Target, an Lcl C-terminal domain-containing protein from Nitrospirota: MLTLNGEAVKDGKTGLVWEQAPDRDFDVWSASVARCATKTVGGQKTWRAPTKDELATLIDPDRNDPSLPEGHPFSNIRSDIFWSSTPHASDDILAYYVSFFTGKVISDQKSQTRRMWCVLGKK

Starting binder, a nanobody: QVKLQQSGGGLVQPGGSLRLSCAASESIDSDYIRGWYRQAPGNQRELVATITSYGSINYADSVKGRFTISRDNAKNTVYLQMNNLEPGDTAVYYCNLLLESDDDKAYDYWGQGTQVTVSS

Modelled complex:
């Protein structure tokens, strides 16, 4: 459901509120995770990076390229790859991203540049 | 180990055209994203265009309508056709291959880079 004057989407299943149109900026993991807290979207300043599990709740496992439900309310997603806030448990150079190309949760080097999709709400 | 070999590039006047090529050393059967990025001196590397193994294409706003990404699967090659070039397009252009493996790891491969210079 669109909220915050159309700039966000509330997911009724999780109660999380997502940017309706994530920005197109790419950055390394640490900068991407930090960027959400610097934004004002829909008049809100408490945006944060989602965990891999939170971001994965947007995945439609029956679709790919993009792995989103038909008729979804988001724009600017396409089949892109988005960093999560979740670092790899045992390898300090890795963190997880969620791929809306394949619908997979993938570990990748933190030095690689990916997009960020900011979220509001409690984990 | 996949290797990416770039060709093309060079010096061109504003309004001109160039075509960049990036050949992979082997055929790629996995889910992949191929892309072109560019980096001007003093700037971060930025996305220019991507194409997925299923054919979905994404462009940076600054190049939409002027650049076209395409591929030739028989040659394991992706192309970037750059038309109506502007001085702001001057940069080193890099091709990239991202593989999303079945073991849930990403594998990134980068070409060596090629200079594109648009005279002012």

The site spans target strand residues Ile81, Tyr97, Ser99 and Lys104 to Asp108, with loops supplying Arg24, Phe26, Asp27, Asn64, Asp65, Arg78, Ser79, Phe101, Thr102, Gln112 and Arg114. Numbering is sequential along each chain, without an antibody scheme. From here on, target residues are labelled as such and all others are the binder's.

All structures and binding changes here are computed predictions, not observations. Each candidate is compared with the parent sequence, the best design so far.

## Candidate 1

Asp31Asn with Tyr54His does essentially nothing to predicted binding. In CDR1, Asn31 rests against target Phe101 and Thr102 as aspartate does. In CDR2, His54 trades contact with target Asn64 for a hydrogen bond to target Asp65, and its ring still meets target Phe101.

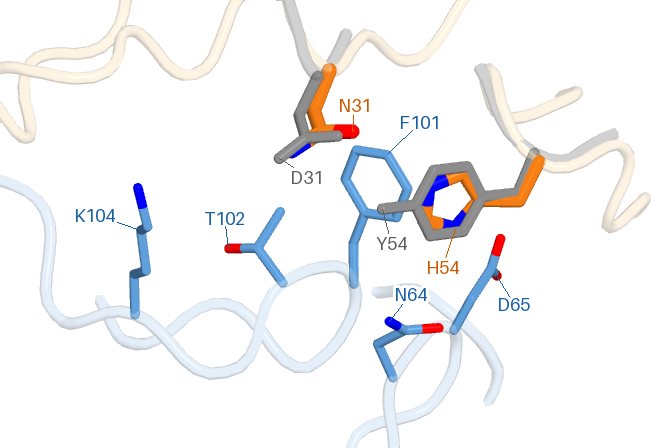
Tyr54His and Asp31Asn near target Asn64, Asp65, Phe101 and Thr102, with old side chains gray, new ones orange and target residues blue. These views use one predicted model apiece and draw its polar contacts as dashes; some don't hold up in repeat predictions, and the text doesn't count them.

## Candidate 2

With Asp102Trp and Ala106Lys, both in CDR3, the binder is predicted to grip far worse, and no reliable pose emerges. Asp102 only grazes target Lys104, but Ala106 lies against target Tyr97 and Asp108 and pairs its backbone with target Ser107. A long lysine may not fit there, though tryptophan could also be responsible.

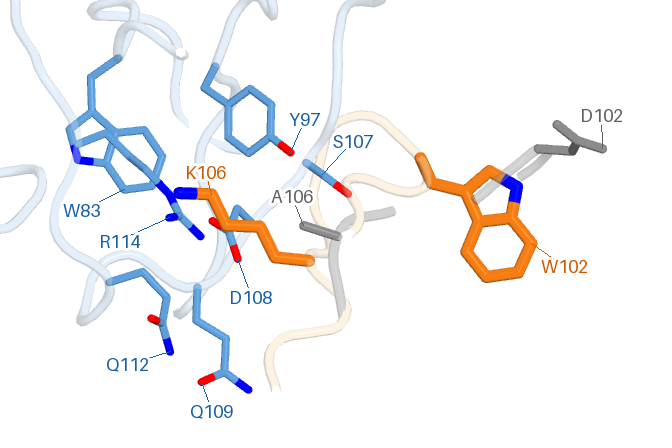
Asp102Trp and Ala106Lys laid onto the parent's pose, near target Tyr97, Ser107 and Asp108.

## Candidate 3

Given Glu100Arg and Ser101Thr, predicted binding drops steeply, leaving no trustworthy complex. Glu100 in CDR3 hydrogen-bonds to target Tyr97, Ser99 and Thr102, whereas Ser101 hardly reaches the target. Arginine cannot accept hydrogen bonds from these hydroxyls as a carboxylate does, making it the likelier cause.

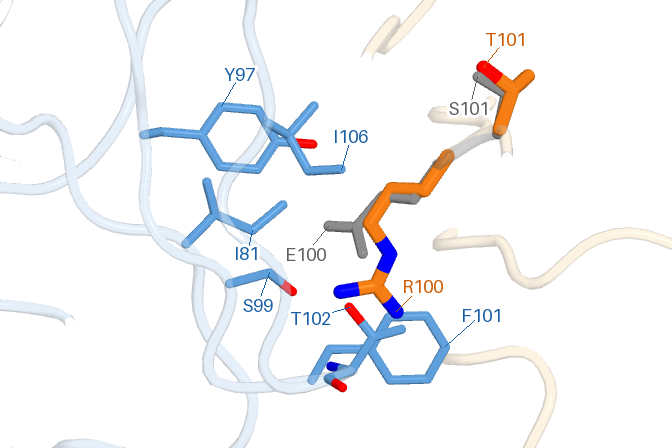
Glu100Arg and Ser101Thr laid onto the parent's pose, near target Tyr97, Ser99 and Thr102.

## Candidate 4

The predicted consequence of Tyr54Gly with Asn58Asp is preserved binding. Glycine gives up the ring's packing on target Asn64, Asp65 and Phe101. Position 58 in CDR2 leaves target Arg78 for a salt bridge with target Arg24, but also nears the negative target Asp80. Gains and losses may cancel.

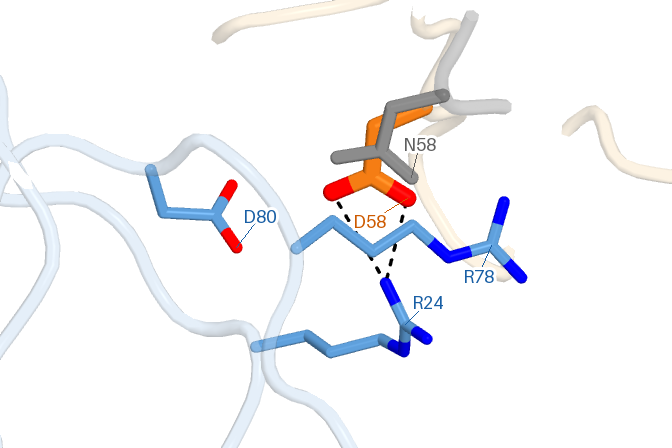
Asn58Asp near target Arg24, Arg78 and Asp80.

## Candidate 5

Versus the parent sequence, Tyr54Ser with Asp104Gly is predicted to bind about equally well. Ser54 exchanges the ring's packing for a hydrogen bond to target Asp65. Gly104 in CDR3 keeps the hydrogen bonds to target Ser107, since these use the binder's backbone and need no side chain.

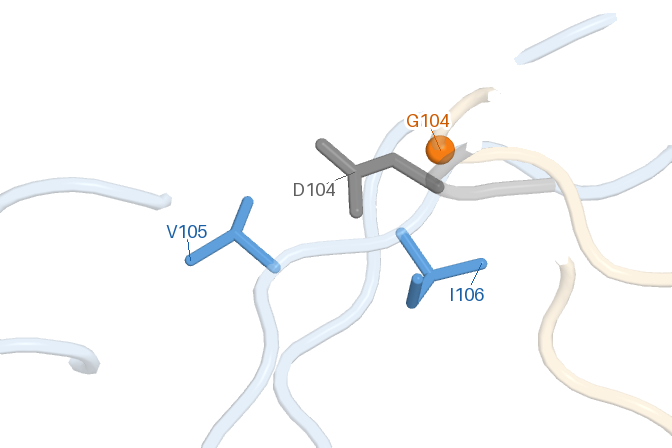
Asp104Gly near target Val105 and Ile106.

## Candidate 6

The variant with Asp31Tyr and Asp104Asn shows essentially unchanged predicted binding. Tyr31 covers the same target Phe101 and Thr102, so position 31 seems permissive. Asn104 loses a hydrogen bond to target Ser107 but keeps the backbone pairing and adds contact with target Ile106.

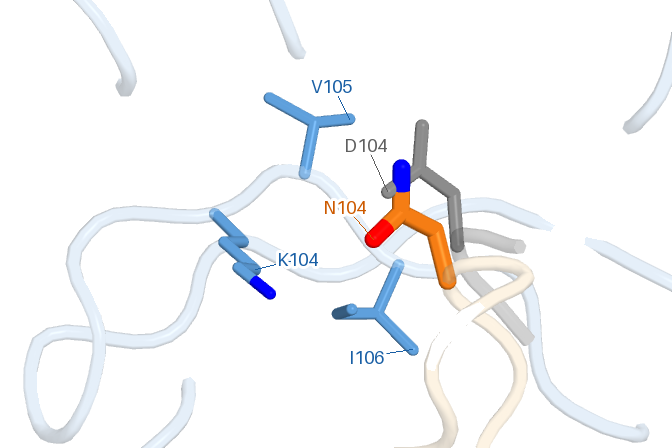
Asp104Asn near target Lys104, Val105 and Ile106.

## Candidate 7

Ile33Val with Ser56Lys greatly reduces predicted binding, and the model finds no convincing pose. Ile33 in CDR1 packs against target Phe101, and Ser56 in CDR2 hydrogen-bonds to target Asp65. Valine may fall short of the ring, or lysine, despite its complementary charge, may be too long to replace serine.

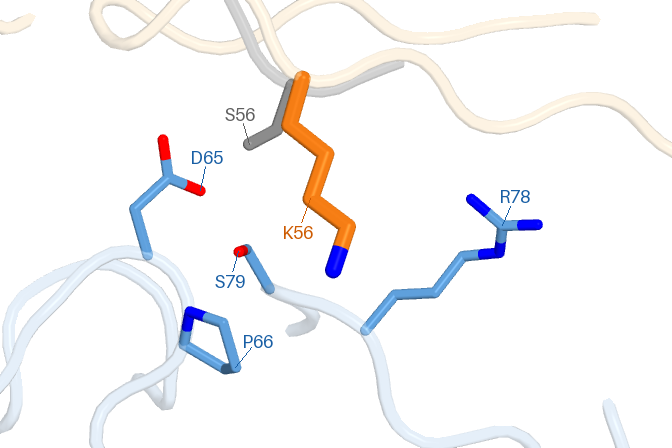
Ser56Lys laid onto the parent's pose, near target Asp65, Arg78 and Ser79.

## Candidate 8

With Thr52Asn and Asn58Glu, the binder is predicted to grip better, and this becomes the parent sequence. Asn52 in CDR2 keeps threonine's hydrogen bond to target Asp65 and contact with target Phe101. Glu58 adds a salt bridge to its packing on target Arg78. Elsewhere, Gln44 gains a hydrogen bond to target Asp27, and Tyr54 to target Asn64.

Glutamate's extra length plausibly lets it pair with target Arg78 where Asp58 does not, although neither replacement is tested alone.

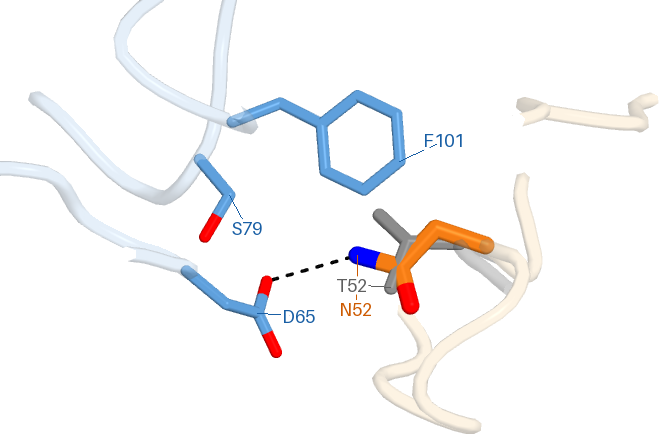
Thr52Asn near target Asp65, Ser79 and Phe101.

## Candidate 9

Given Lys105Arg and Ala106Gly in CDR3, predicted binding falls sharply, with no dependable pose. Lys105 only brushes target Ile106 and Ser107. Glycine removes the methyl that meets target Tyr97 and Asp108, but could still pair through its backbone. The contacts do not explain so large a loss.

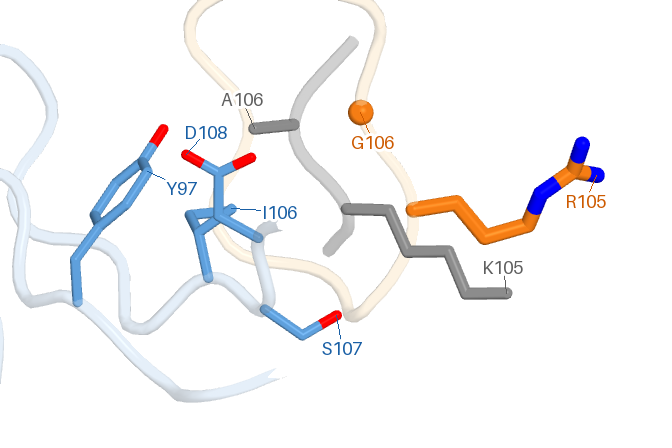
Ala106Gly and Lys105Arg laid onto the parent's pose, near target Tyr97, Ile106, Ser107 and Asp108.

## Candidate 10

The predicted consequence of Lys105Gln with Asp108Asn is little change in binding. Position 105 stays peripheral. In CDR3, Asn108 turns a like-charge encounter with target Asp108 into a hydrogen bond, but forfeits the salt bridge to target Arg114. This may be an even trade, though Gln44 also loses its bond to target Asp27.

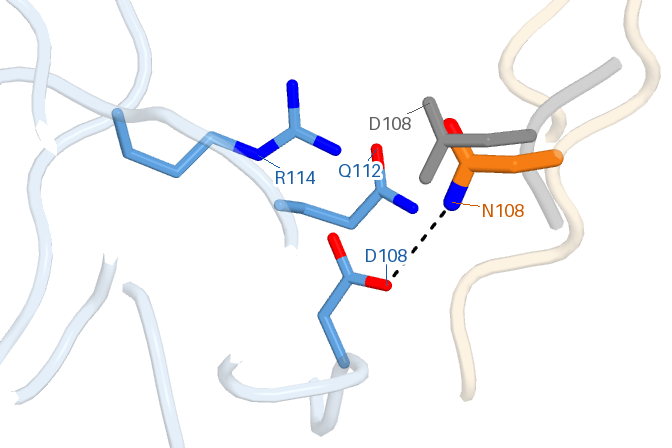
Asp108Asn near target Asp108, Gln112 and Arg114.

## Candidate 11

Versus the parent sequence, Asp104Gly with Ala106Gly is predicted to bind better, and both replacements are carried forward. Both glycines pair with the backbone of target Ser107, and Gly104 regains a hydrogen bond to it that the parent lacks. Alanine's packing disappears, but Asp31 and Asp102 now form salt bridges with target Lys104, and the backbone of Tyr59 in CDR2 bonds to target Arg24.

Glycine's flexibility may let CDR3 settle closer. Each replacement has appeared before without a gain, so the benefit seems to depend on the surrounding sequence.

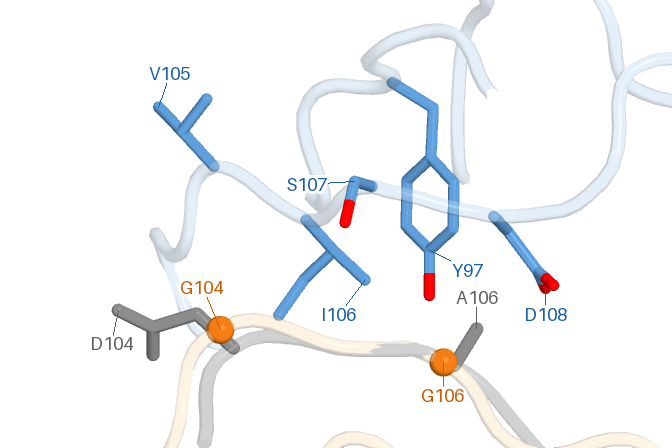
Ala106Gly and Asp104Gly near target Tyr97 and the strand from Val105 to Asp108.

## Candidate 12

The variant with Tyr59Lys and Glu100Tyr shows far poorer predicted binding and cannot be placed reliably. Lysine could in principle keep the backbone bond to target Arg24. Tyrosine, however, puts a bulky neutral ring where Glu100 engages target Tyr97, Ser99 and Thr102. Either replacement may contribute.

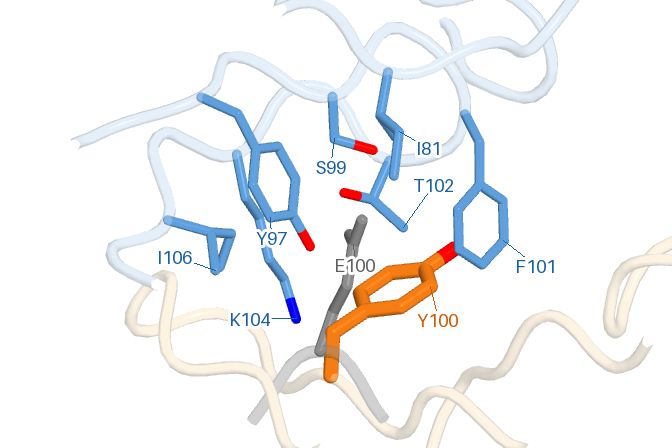
Glu100Tyr laid onto the parent's pose, near target Tyr97, Ser99 and Thr102.

## Candidate 13

Tyr59Leu with Asp108Phe strongly reduces predicted binding, and no credible pose results. Phenylalanine removes the salt bridge to target Arg114 and, unlike asparagine, offers no hydrogen bond to this polar patch. Leucine removes the ring at 59, so the cause is ambiguous.

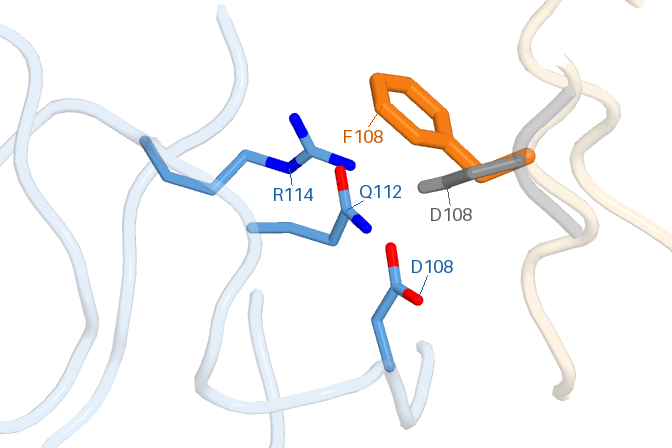
Asp108Phe near target Asp108, Gln112 and Arg114.

## Candidate 14

With Tyr32Glu and Tyr59Leu, the binder is predicted to grip far worse. Tyr32 in CDR1 only skims target Phe101, and neither new residue holds a steady contact. The pose shifts, taking Asp31 and Glu100 off target Phe101 and Glu58 off target Arg78. The tyrosines may support the binder's own shape, which their sparse target contacts would not reveal.

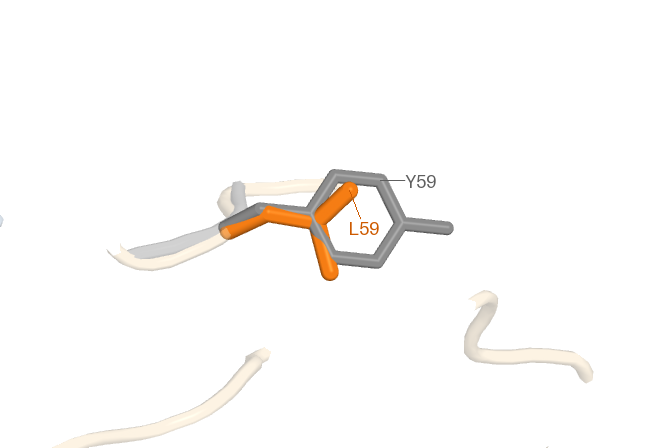
Tyr59Leu with the old binder laid onto the new pose, and no target residue close enough to draw.

## Candidate 15

Given Gly104His and Asp108Asn, predicted binding drops. Asn108 makes the trade tolerated in candidate 10, which points toward histidine. His104 keeps the backbone pairing with target Ser107 but loses the additional hydrogen bond. Asn104 loses it too without evident cost, so histidine's bulk or the changed loop may matter more.

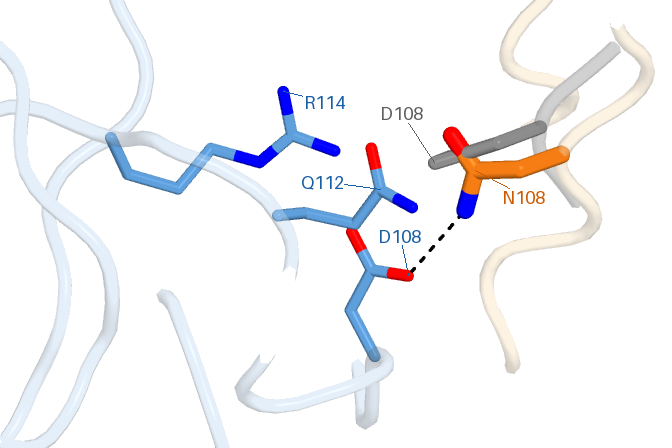
Asp108Asn near target Asp108, Gln112 and Arg114.

## Candidate 16

The predicted consequence of Tyr54Asn with Leu98Tyr is greatly weakened binding, with no well-defined pose. Tyr54 contacts target Asn64, Asp65 and Phe101, but earlier parents tolerate smaller residues there. Leu98 in CDR3 lies lightly against target Ile81, Tyr97, Asp108 and Arg114, and a larger ring may crowd that space.

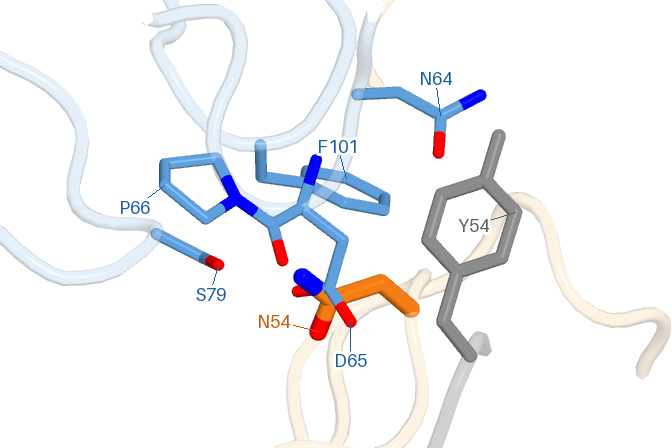
Tyr54Asn laid onto the parent's pose, near target Asn64, Asp65 and Phe101.

## Candidate 17

Versus the parent sequence, Asn52Arg with Tyr54Gly is predicted to bind worse. Arg52 gains a salt bridge with target Asp80 and a bond to the backbone of target Ser79, but abandons target Asp65. Gly54 sheds tyrosine's packing and its bond to target Asn64, while Glu100 loses contact with target Phe101. The new bonds apparently cannot repay these losses.

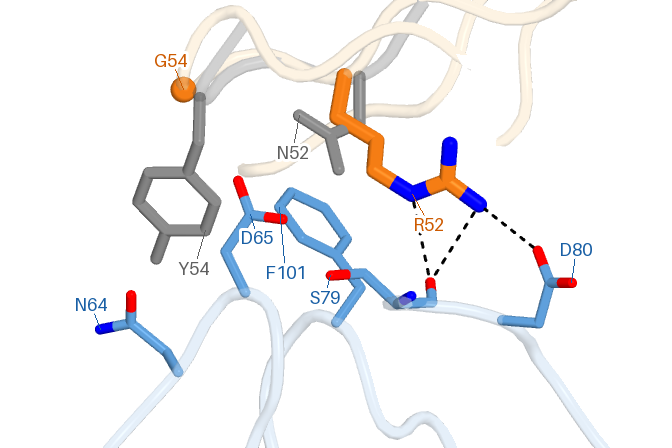
Asn52Arg and Tyr54Gly near target Asn64, Asp65, Ser79, Asp80 and Phe101.

## Candidate 18

The variant with Glu100Leu and Gly106Asn shows far poorer predicted binding and no reliable placement. Leucine cannot hydrogen-bond to target Tyr97, Ser99 or Thr102, and asparagine adds bulk where the backbone pairs with target Ser107. Either could explain the loss.

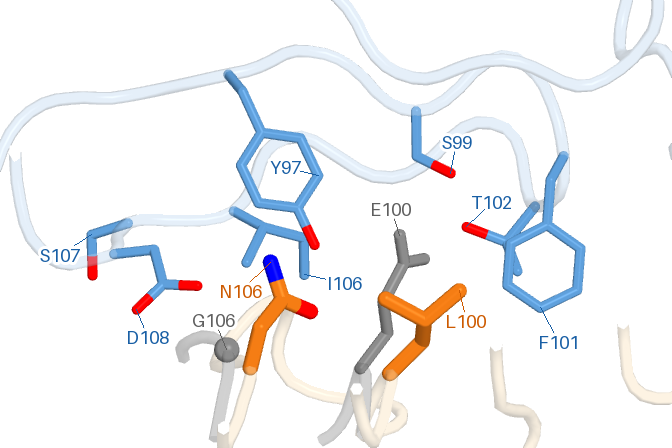
Glu100Leu and Gly106Asn laid onto the parent's pose, near target Tyr97, Ser99, Thr102 and Ser107.

## The resulting design

Candidate 11 is the best overall, carrying Thr52Asn, Asn58Glu, Asp104Gly and Ala106Gly. It is predicted to bind far better than the start, with a confidently modelled interface.

Final sequence: QVKLQQSGGGLVQPGGSLRLSCAASESIDSDYIRGWYRQAPGNQRELVATINSYGSIEYADSVKGRFTISRDNAKNTVYLQMNNLEPGDTAVYYCNLLLESDDGKGYDYWGQGTQVTVSS

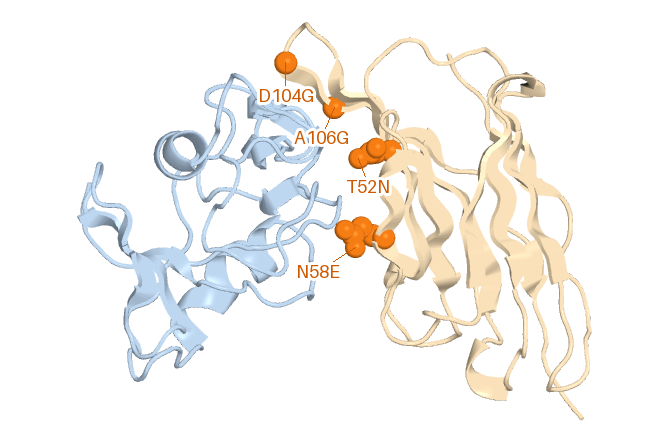
The whole final complex, with the target pale blue, the binder pale orange and side chains that differ from the start as orange spheres.

The predictions favor a CDR3 with glutamate at 100, facing the hydroxyls of target Tyr97, Ser99 and Thr102, and glycines together at 104 and 106, pairing with target Ser107. Position 108 suits aspartate or asparagine. In CDR2, they favor compact hydrogen-bonding residues at 52 and 56 for target Asp65, and glutamate at 58 for target Arg78. Ile33 and Tyr54 pack around target Phe101, while aspartates at 31 and 102 meet target Lys104, though 31 and 54 appear fairly tolerant.

The predictions discourage replacing Glu100 or Tyr59, going beyond alanine in size at 106, long basic residues at 52 or 56, and rings at 98, 104 or 108. These cautions all rest on paired replacements, so they are inferences about individual positions.